# Fitting a minibinder to a putative pre-16S rRNA nuclease

The binder covered a mostly helical surface on a putative pre-16S rRNA nuclease from the Parcubacteria group. There, hydrophobic side chains lay beside a stretch of strand, with polar and charged residues toward one end.

Target sequence: MRYLGIDYGRRRIGVAYSDEEGRIAFPDRVIAAGRDEAAIKEIVRLVSGAGAKEIVIGLPLGLDGKETEESGRVRAFARSLGQAAQLPVHLENEILTSRMATHVGVAKEMRDAASAAFILQSYLDKENRS

Starting binder, 78 residues: MRELLRVFEEALRRPDRAGVASLPADPNDPEERKYLVLPAEDGTLVPFVKNPDGEIEAEPLTREEIERIIEALRRALQ

Backbone model:
Amino acid sequence: MRYLGIDYGRRRIGVAYSDEEGRIAFPDRVIAAGRDEAAIKEIVRLVSGAGAKEIVIGLPLGLDGKETEESGRVRAFARSLGQAAQLPVHLENEILTSRMATHVGVAKEMRDAASAAFILQSYLDKENRS
Amino acid sequence: MRELLRVFEEALRRPDRAGVASLPADPNDPEERKYLVLPAEDGTLVPFVKNPDGEIEAEPLTREEIERIIEALRRALQ
Repeated sequence: MRYLGIDYGRRRIGVAYSDEEGRIAFPDRVIAAGRDEAAIKEIVRLVSGAGAKEIVIGLPLGLDGKETEESGRVRAFARSLGQAAQLPVHLENEILTSRMATHVGVAKEMRDAASAAFILQSYLDKENRS
Repeated sequence: MRELLRVFEEALRRPDRAGVASLPADPNDPEERKYLVLPAEDGTLVPFVKNPDGEIEAEPLTREEIERIIEALRRALQ
């Protein structure tokens, strides 16, 4: 079963996908965030094109493990995305201590896609341990 | 270790197809590190490591350094 992974951000959205078996996450691309409606439309297109059956989106949490204002925006986005895609959208908790190291020579798009891949892999690891 | 070896080998052979590998930090710790190698614009390969606390680190490596890591991993697996 193929999954699509999402790292929702205000300016850019990182995208990752899994292999057919849902075991390994791969970074894919970055899309412009802009308005949520436009971003959702693009994600639905990507989901359909990849044949993904489920979506995973990172849920940012504070250092105490509690939701923040950003968590609320992500939940609203995930709800709208699930309705538009007609697919399950899973939330993967992400502690906000994560900051992708800035490295000269690795494009911002690759770093954002890598973040989405890490989020997706965290979900897949839990799912495959059952 | 085998998954980590595959990530480094695949990155060296096909950098556009690298996937994430997950490894337990040790047998007594259920938390895992996640590894991903991405190509930089200058052709070097950049390992990214997501630590259990969520911090992501990067250490750019030359092709020769990656090859030495692969060799060390192969020895550890024997």

Every structure and every effect on binding described here came from a computer prediction, and none was measured. Each round applied several edits to the parent, the best design up to then. Edited residues always belong to the binder, and the residues they touch belong to the target.

## The sheet over the target's helix

Round 1 put threonine in place of Val46, glutamine in place of Glu55 and leucine in place of Ile56. Val46 had rested on the target's Val106 and Ile56 on Met100 and Phe118, while Glu55 grazed Thr97 and Ser98. The set was predicted to diminish binding sharply. No reliable bound arrangement emerged, perhaps because hydrophobic contacts had changed in both polarity and shape.

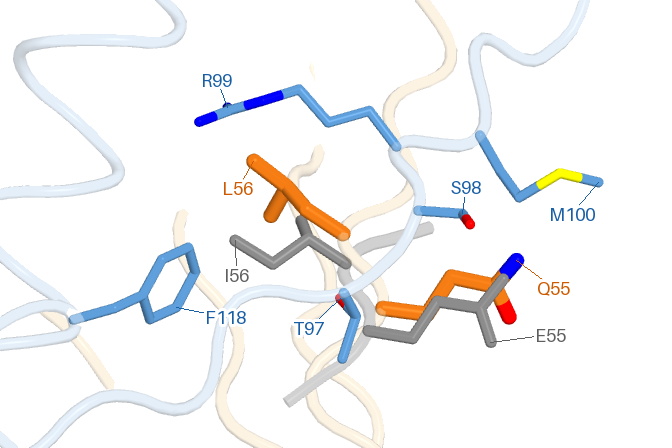
Leucine in place of Ile56 and glutamine in place of Glu55 near target Thr97, Met100 and Phe118, with old side chains gray, new ones orange and target residues blue. The close-ups each come from a single predicted structure, whose polar contacts are dashed; some don't hold up in repeat predictions, and the text doesn't count them.

Round 2 tried threonine in place of Ala18, valine in place of Leu23, glutamine in place of Lys34 and arginine in place of Lys50. Both lysines had touched target Phe118, and Lys34 also met Gln121 and Ser122 and formed a salt bridge with Asp125. The others had little or no contact. The edits were predicted to boost binding and were kept. Gln34 gave up the salt bridge but hydrogen-bonded to Ser122 and the backbone of Phe118. Its amide plausibly suited this helix better, though it was not tested alone.

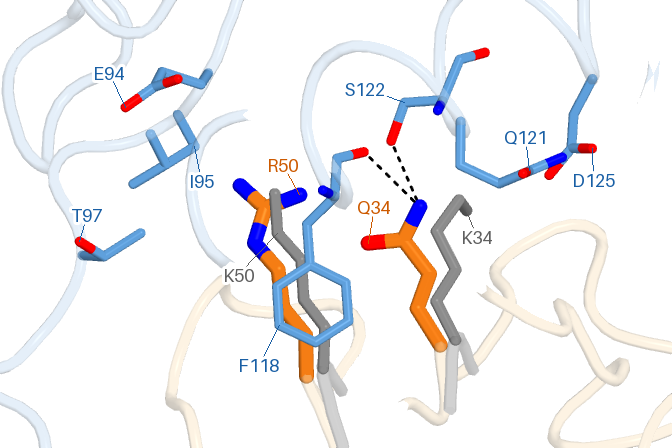
Glutamine in place of Lys34 and arginine in place of Lys50, beside target Phe118, Ser122 and Asp125.

In round 3 came asparagine in place of Leu38, isoleucine in place of Arg50 and serine in place of Pro60. Leu38 had lain against target Val106 and Met110, Arg50 against Phe118, and Pro60 just within reach of Val104. This was predicted to be very damaging. The binder could not be placed with confidence, and a polar amide facing hydrophobic residues was one possible cause.

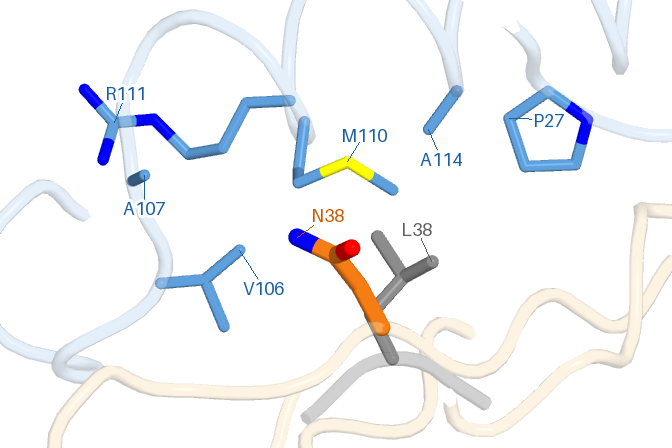
Asparagine in place of Leu38, overlaid on the parent's pose near target Pro27, Val106 and Met110.

## The charged end

Round 4 introduced arginine in place of Glu32 and threonine in place of Glu57. Glu32 had paired with target Arg129 but sat near the negatively charged Asp125, and Glu57 had no lasting contact. The pair was predicted to be advantageous and entered the parent. Arg32 formed a salt bridge with Asp125, Thr57 grazed Ala101, and binder Phe48 reached target Arg111. Turning repulsion from Asp125 into attraction was the likeliest explanation.

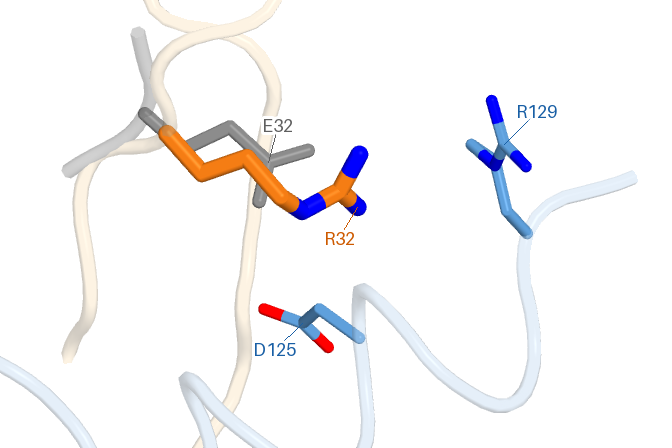
Arginine in place of Glu32, with target Asp125 and Arg129.

## The central strands and the neighbouring loop

Round 5 placed serine in place of Asp29, alanine in place of Leu36 and leucine in place of Pro47. Only Leu36 had steady partners, the target's Pro27, Ala114 and Phe118. Predicted to boost binding, this design became the parent. Ala36 touched only Phe118, while binder Leu38 shifted from target Val106 to Pro27. Binder Ala40 and Val46 gained target Met110, and contacts with target Gly105 disappeared. The smaller side chain may have let the sheet settle differently.

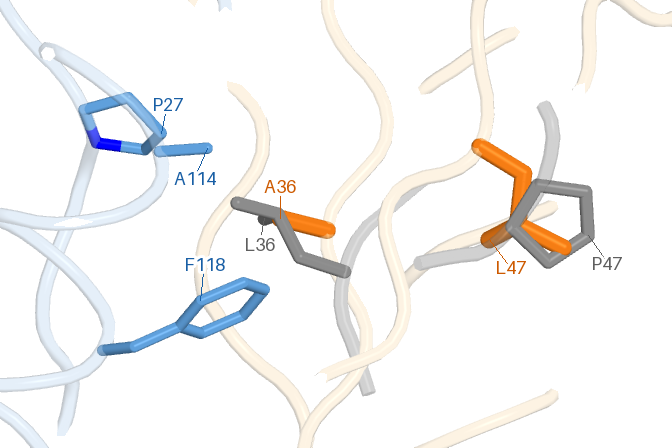
Alanine in place of Leu36 and leucine in place of Pro47, with target Pro27, Ala114 and Phe118.

Round 6 combined arginine in place of Gln34, phenylalanine in place of Leu38 and asparagine in place of Pro60. Gln34 had hydrogen-bonded to the target helix, Leu38 touched Pro27, and Pro60 skimmed Val104. The combination was predicted to diminish binding greatly. Arg34 bridged to Asp125 and Phe38 spread over more surface, but the glutamine's hydrogen bonds vanished, as did one from binder Arg50 to target Ser122. Those bonds may have mattered more than the added contact.

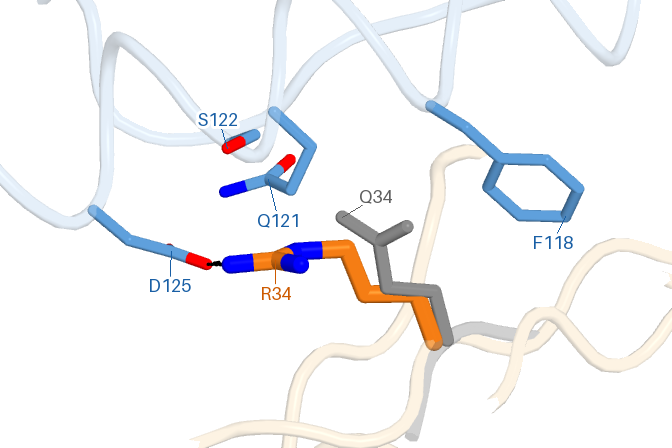
Arginine in place of Gln34, beside target Phe118, Gln121, Ser122 and Asp125.

Round 7 used glutamine in place of Arg17, asparagine in place of Gln34 and valine in place of Leu38. Arg17 had brushed target Tyr17 and Phe26, Gln34 bonded to Phe118 and Ser122, and Leu38 met Pro27. These edits were predicted to be damaging. Val38 touched Pro27 and Met110, but Asn34 lay on Phe118 without hydrogen bonds, probably because its amide fell short.

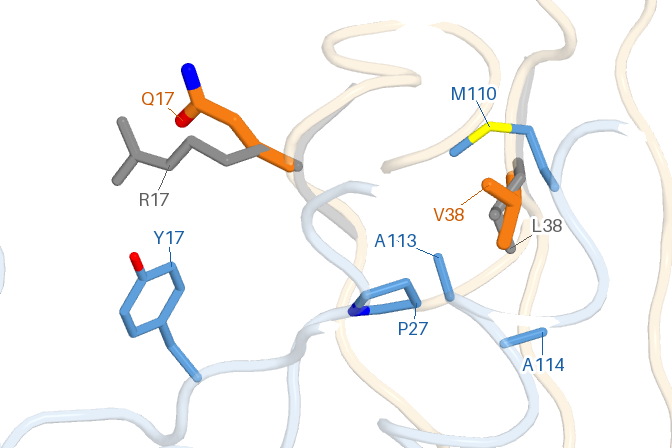
Valine in place of Leu38 and glutamine in place of Arg17, with target Tyr17, Pro27 and Met110.

Round 8 brought isoleucine in place of Val20, glutamate in place of Ala40, isoleucine in place of Val49 and leucine in place of Ile56. Val20 had nestled among target Ala25, Ala117, Phe118 and Gln121, sharing a backbone hydrogen bond with Ala25. Ala40 met Met110, Val49 grazed Phe118, and Ile56 covered Ser115 and Phe118. Predicted binding diminished steeply. Ile20 added Pro27 and Leu56 lost Ser115, but such modest changes did not clearly explain the drop.

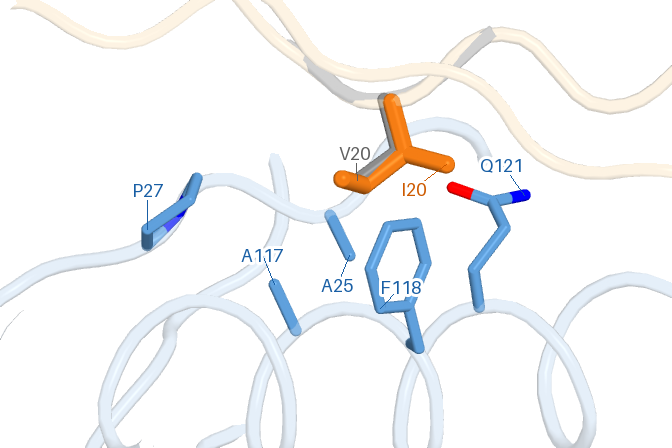
Isoleucine in place of Val20, among target Ala25, Pro27, Ala117, Phe118 and Gln121.

Round 9 tested serine in place of Thr18, phenylalanine in place of Ala36, histidine in place of Phe48 and valine in place of Ile56. Thr18 had been peripheral, whereas the others all touched target Phe118, with Phe48 also spanning Val106, Met110, Arg111 and Ala114. The set was predicted to be highly damaging. Although Phe36 gained Pro27 and Ala114, His48 and Val56 retained only Phe118, suggesting a costly loss of hydrophobic coverage.

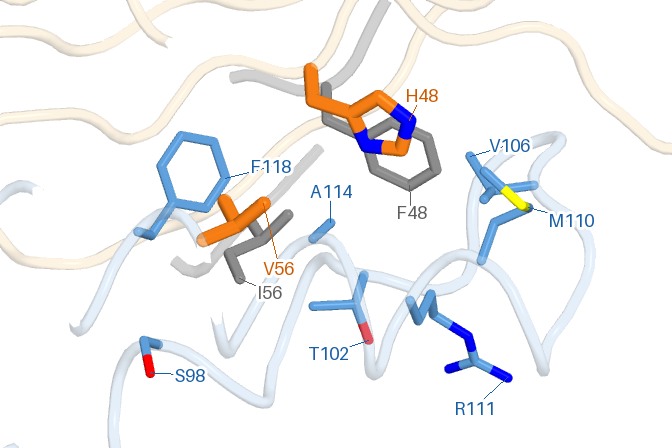
Histidine in place of Phe48 and valine in place of Ile56, near target Val106, Met110 and Phe118.

Round 10 put leucine in place of Val20, tryptophan in place of both Leu38 and Pro39, and isoleucine in place of Phe48. Val20 and Phe48 had flanked target Phe118, Leu38 touched Pro27, and Pro39 skimmed Met110. The edits were predicted to diminish binding severely. The complex was left uncertain, possibly through crowding by the tryptophans or loss of the phenylalanine ring.

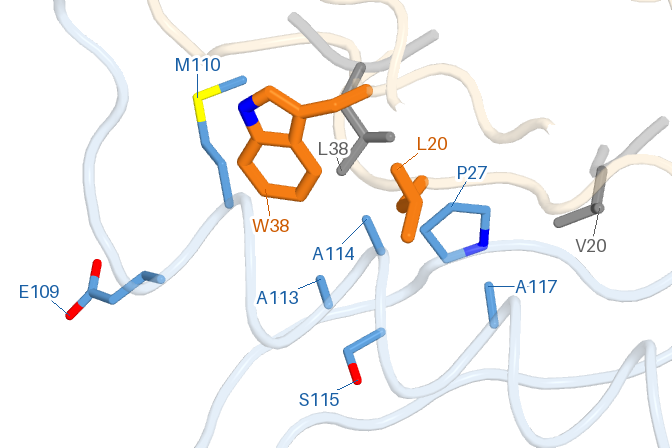
Leucine in place of Val20 and tryptophan in place of Leu38, overlaid on the parent's pose near target Pro27, Met110 and Ala117.

Round 11 paired valine in place of Ile56 with proline in place of Ala58. Ile56 had rested on target Ser115 and Phe118, and Ala58 lightly touched His103 and Val106. Heavy damage to binding was predicted. Val56 lost Ser115, while Pro58 pressed against Ala101, Val104 and Val106. The shorter side chain could have been responsible, as could proline, which lacks the backbone NH used in strand pairing.

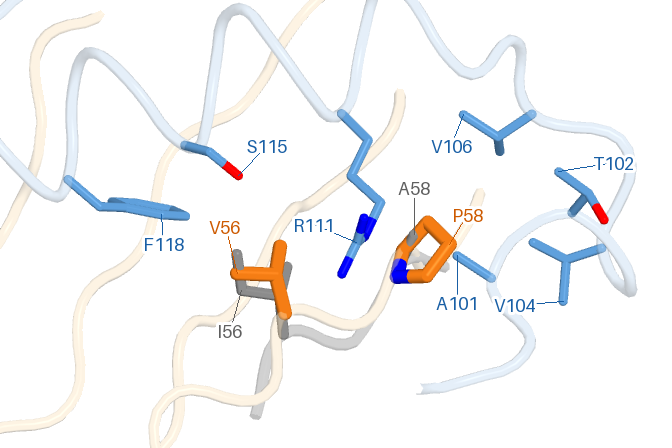
Valine in place of Ile56 and proline in place of Ala58, with target Val104, Val106, Ser115 and Phe118.

Round 12 introduced tryptophan in place of Thr18, tyrosine in place of Val20 and serine in place of Ala58. Only Val20, between target Ala25 and the helix, had made substantial contact. This was predicted to be strongly damaging. No dependable pose resulted, and tyrosine may have been too large for the valine's niche.

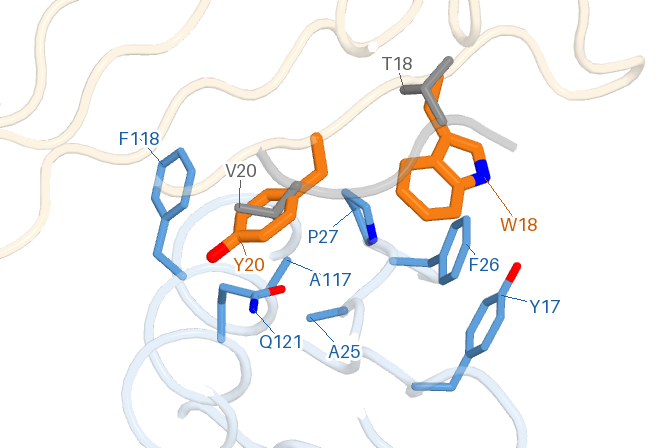
Tyrosine in place of Val20 and tryptophan in place of Thr18, overlaid on the parent's pose near target Ala25, Phe26 and Phe118.

Round 13 tried glycine in place of Ala36 and histidine in place of Arg50. Both old residues had touched target Phe118, and Arg50 also hydrogen-bonded to Ser122. Together the edits were predicted to diminish binding greatly. Gly36 scarcely reached Phe118, and His50 kept that contact but lost the hydrogen bond. Either loss could have contributed.

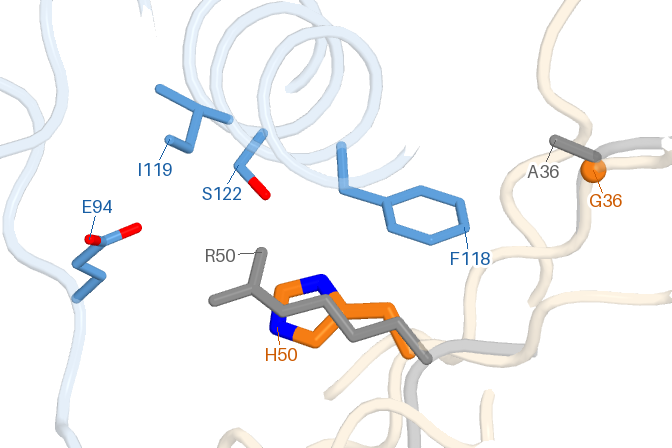
Histidine in place of Arg50 and glycine in place of Ala36, beside target Phe118 and Ser122.

## The binder's helices and the interface rim

Round 14 involved leucine in place of Val7, aspartate in place of Glu41 and valine in place of Ile70. None of these had steadily touched the target. The edits were predicted to be advantageous and were carried forward. The new residues, in the binder's helices and a loop, made no lasting contact either, so the interface offered no explanation.

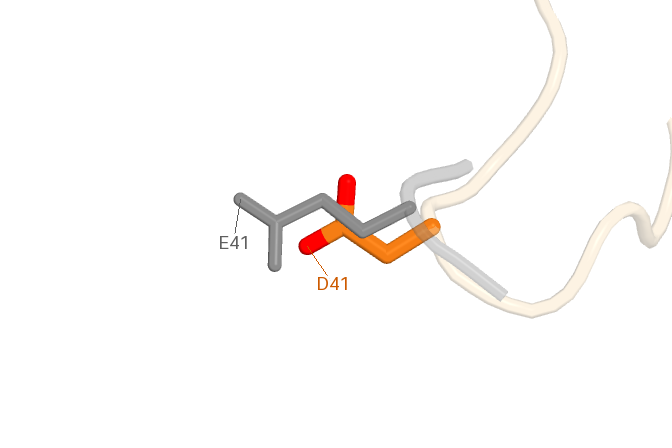
Aspartate in place of Glu41, with no target residue near enough to draw.

Round 15 combined lysine in place of Arg32, arginine in place of Ala40 and phenylalanine in place of Arg50. Arg32 had paired with target Asp125, Ala40 touched Met110, and Arg50 met Phe118 and Ser122. The trio was predicted to be very damaging. The binder's position became unclear. Phenylalanine's inability to bond to Ser122, or a bulky charge beside Met110, might account for this.

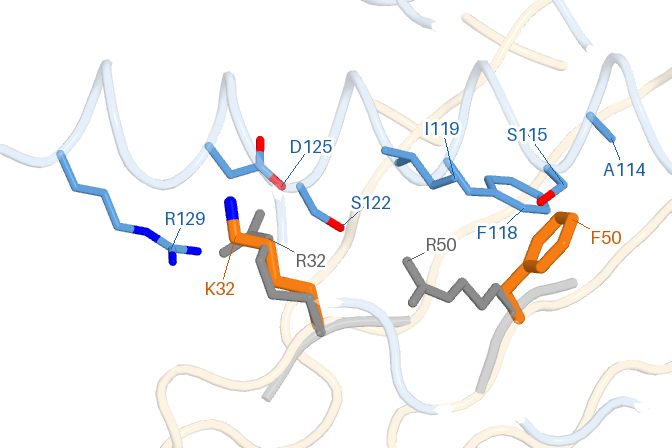
Phenylalanine in place of Arg50 and lysine in place of Arg32, overlaid on the parent's pose near target Phe118, Ser122 and Asp125.

In round 16 came glutamate in place of Gly19, valine in place of Arg50 and leucine in place of Glu55. Gly19 had skimmed target Ile24 through Phe26, Glu55 grazed Thr97, and Arg50 engaged Phe118 and Ser122. Binding was predicted to diminish sharply. With no trustworthy pose the cause stayed open, though valine again removed a hydrogen-bond donor.

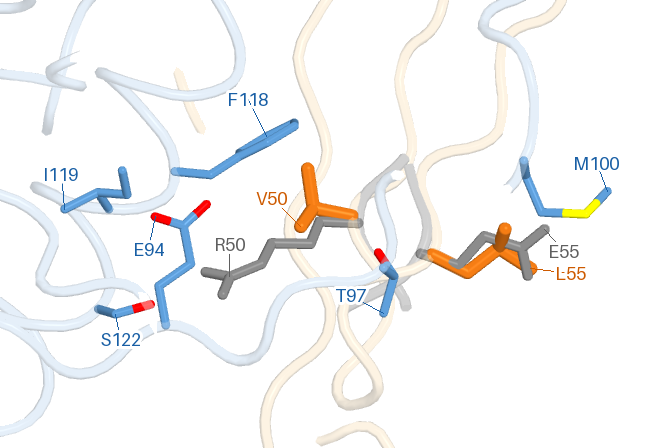
Valine in place of Arg50 and leucine in place of Glu55, overlaid on the parent's pose near target Thr97, Phe118 and Ser122.

## Target Phe118 and the outer contacts

Round 17 put glycine in place of both Ala36 and Phe48. Each had touched target Phe118, and Phe48 also covered the patch around Met110. The change was predicted to be severely damaging. No convincing complex formed, probably because glycine both removed hydrophobic surface and loosened the strands.

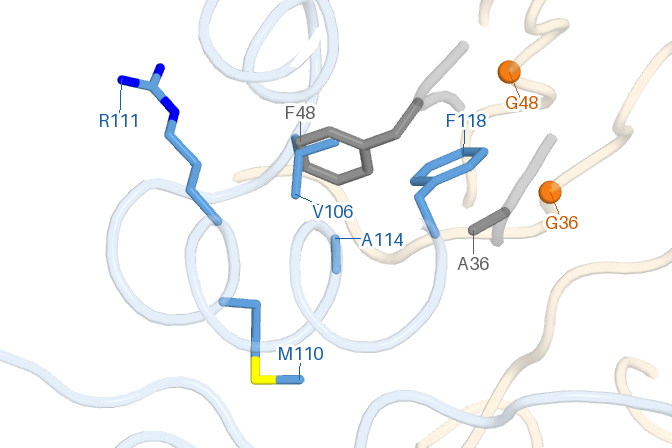
Glycine in place of Phe48 and Ala36, with target Val106, Met110, Ala114 and Phe118.

Round 18 tested lysine in place of Thr18, alanine in place of Val20, threonine in place of Ser22 and proline in place of Gln34. Thr18 had brushed the target strand, Val20 filled the niche by Ala25, Ser22 hydrogen-bonded to Asp125, and Gln34 to Phe118 and Ser122. These edits were predicted to diminish binding greatly. The pose was unresolved, plausibly reflecting an underfilled niche and a proline unable to replace the glutamine's bonds.

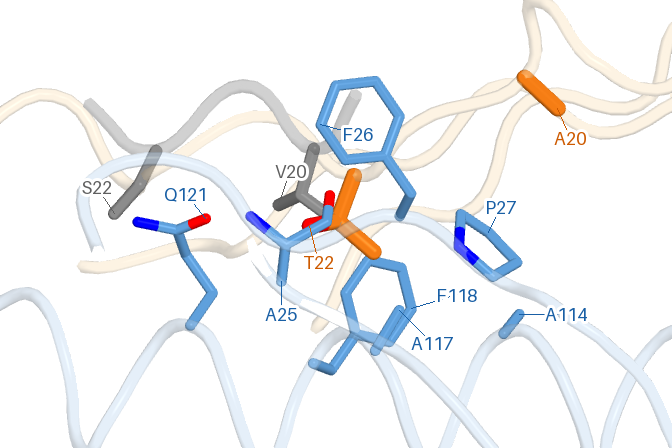
Threonine in place of Ser22 and alanine in place of Val20, overlaid on the parent's pose near target Ala25, Phe118 and Gln121.

Round 19 paired tyrosine in place of Arg17 with leucine in place of Glu55. Arg17 had leaned on target Phe26, and Glu55 grazed Thr97. The pair was predicted to be highly damaging. The new tyrosine still met Phe26, Leu55 skimmed Thr97 and Arg99, and binder Thr18 gained target Pro27, so the contacts did not explain the result.

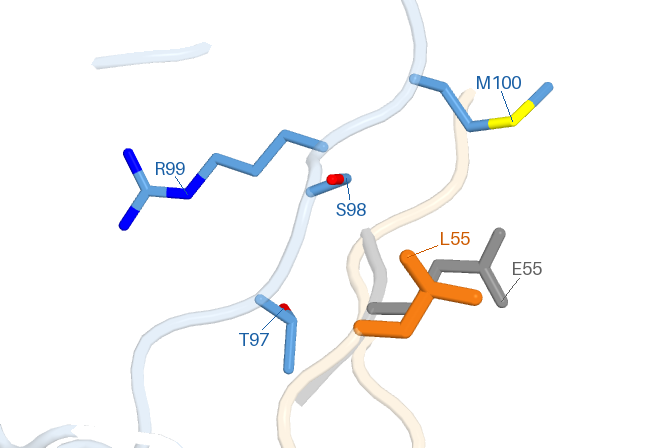
Leucine in place of Glu55, near target Thr97, Ser98, Arg99 and Met100.

## The whole interface

The best design came from round 14 and also carried the edits of rounds 2, 4 and 5. It was predicted to bind far better than the starting design, through a confidently modelled interface.

Final sequence: MRELLRLFEEALRRPDRTGVASVPADPNSPERRQYAVLPADDGTLVLFVRNPDGEITAEPLTREEIERIVEALRRALQ

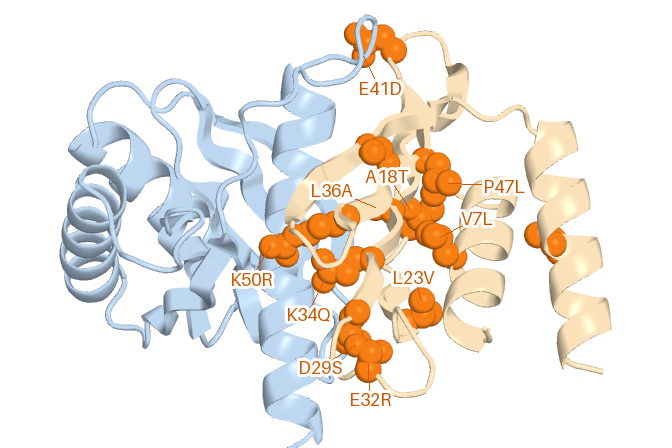
The final complex, with the target pale blue, the binder pale orange and side chains that differ from the start as orange spheres.

The predictions favored a binder that surrounded target Phe118 with closely fitted hydrophobic side chains: compact Val20, small Ala36, aromatic Phe48 and branched Ile56. Binder Leu38, Ala40 and Val46 extended this surface over target Pro27, Val106 and Met110. Toward the polar end, they favored binder Gln34 and Arg50, both long enough to hydrogen-bond to target Ser122, with binder Ser22 and positively charged Arg32 engaging target Asp125.

The predictions disfavored designs that resized binder Val20, replaced Leu38, Phe48 or Ile56, gave up the hydrogen bonds of Gln34 or Arg50, or added glycine or proline to the contacting strands. Because edits always came in groups, these preferences are patterns across designs and do not establish the effect of any single residue.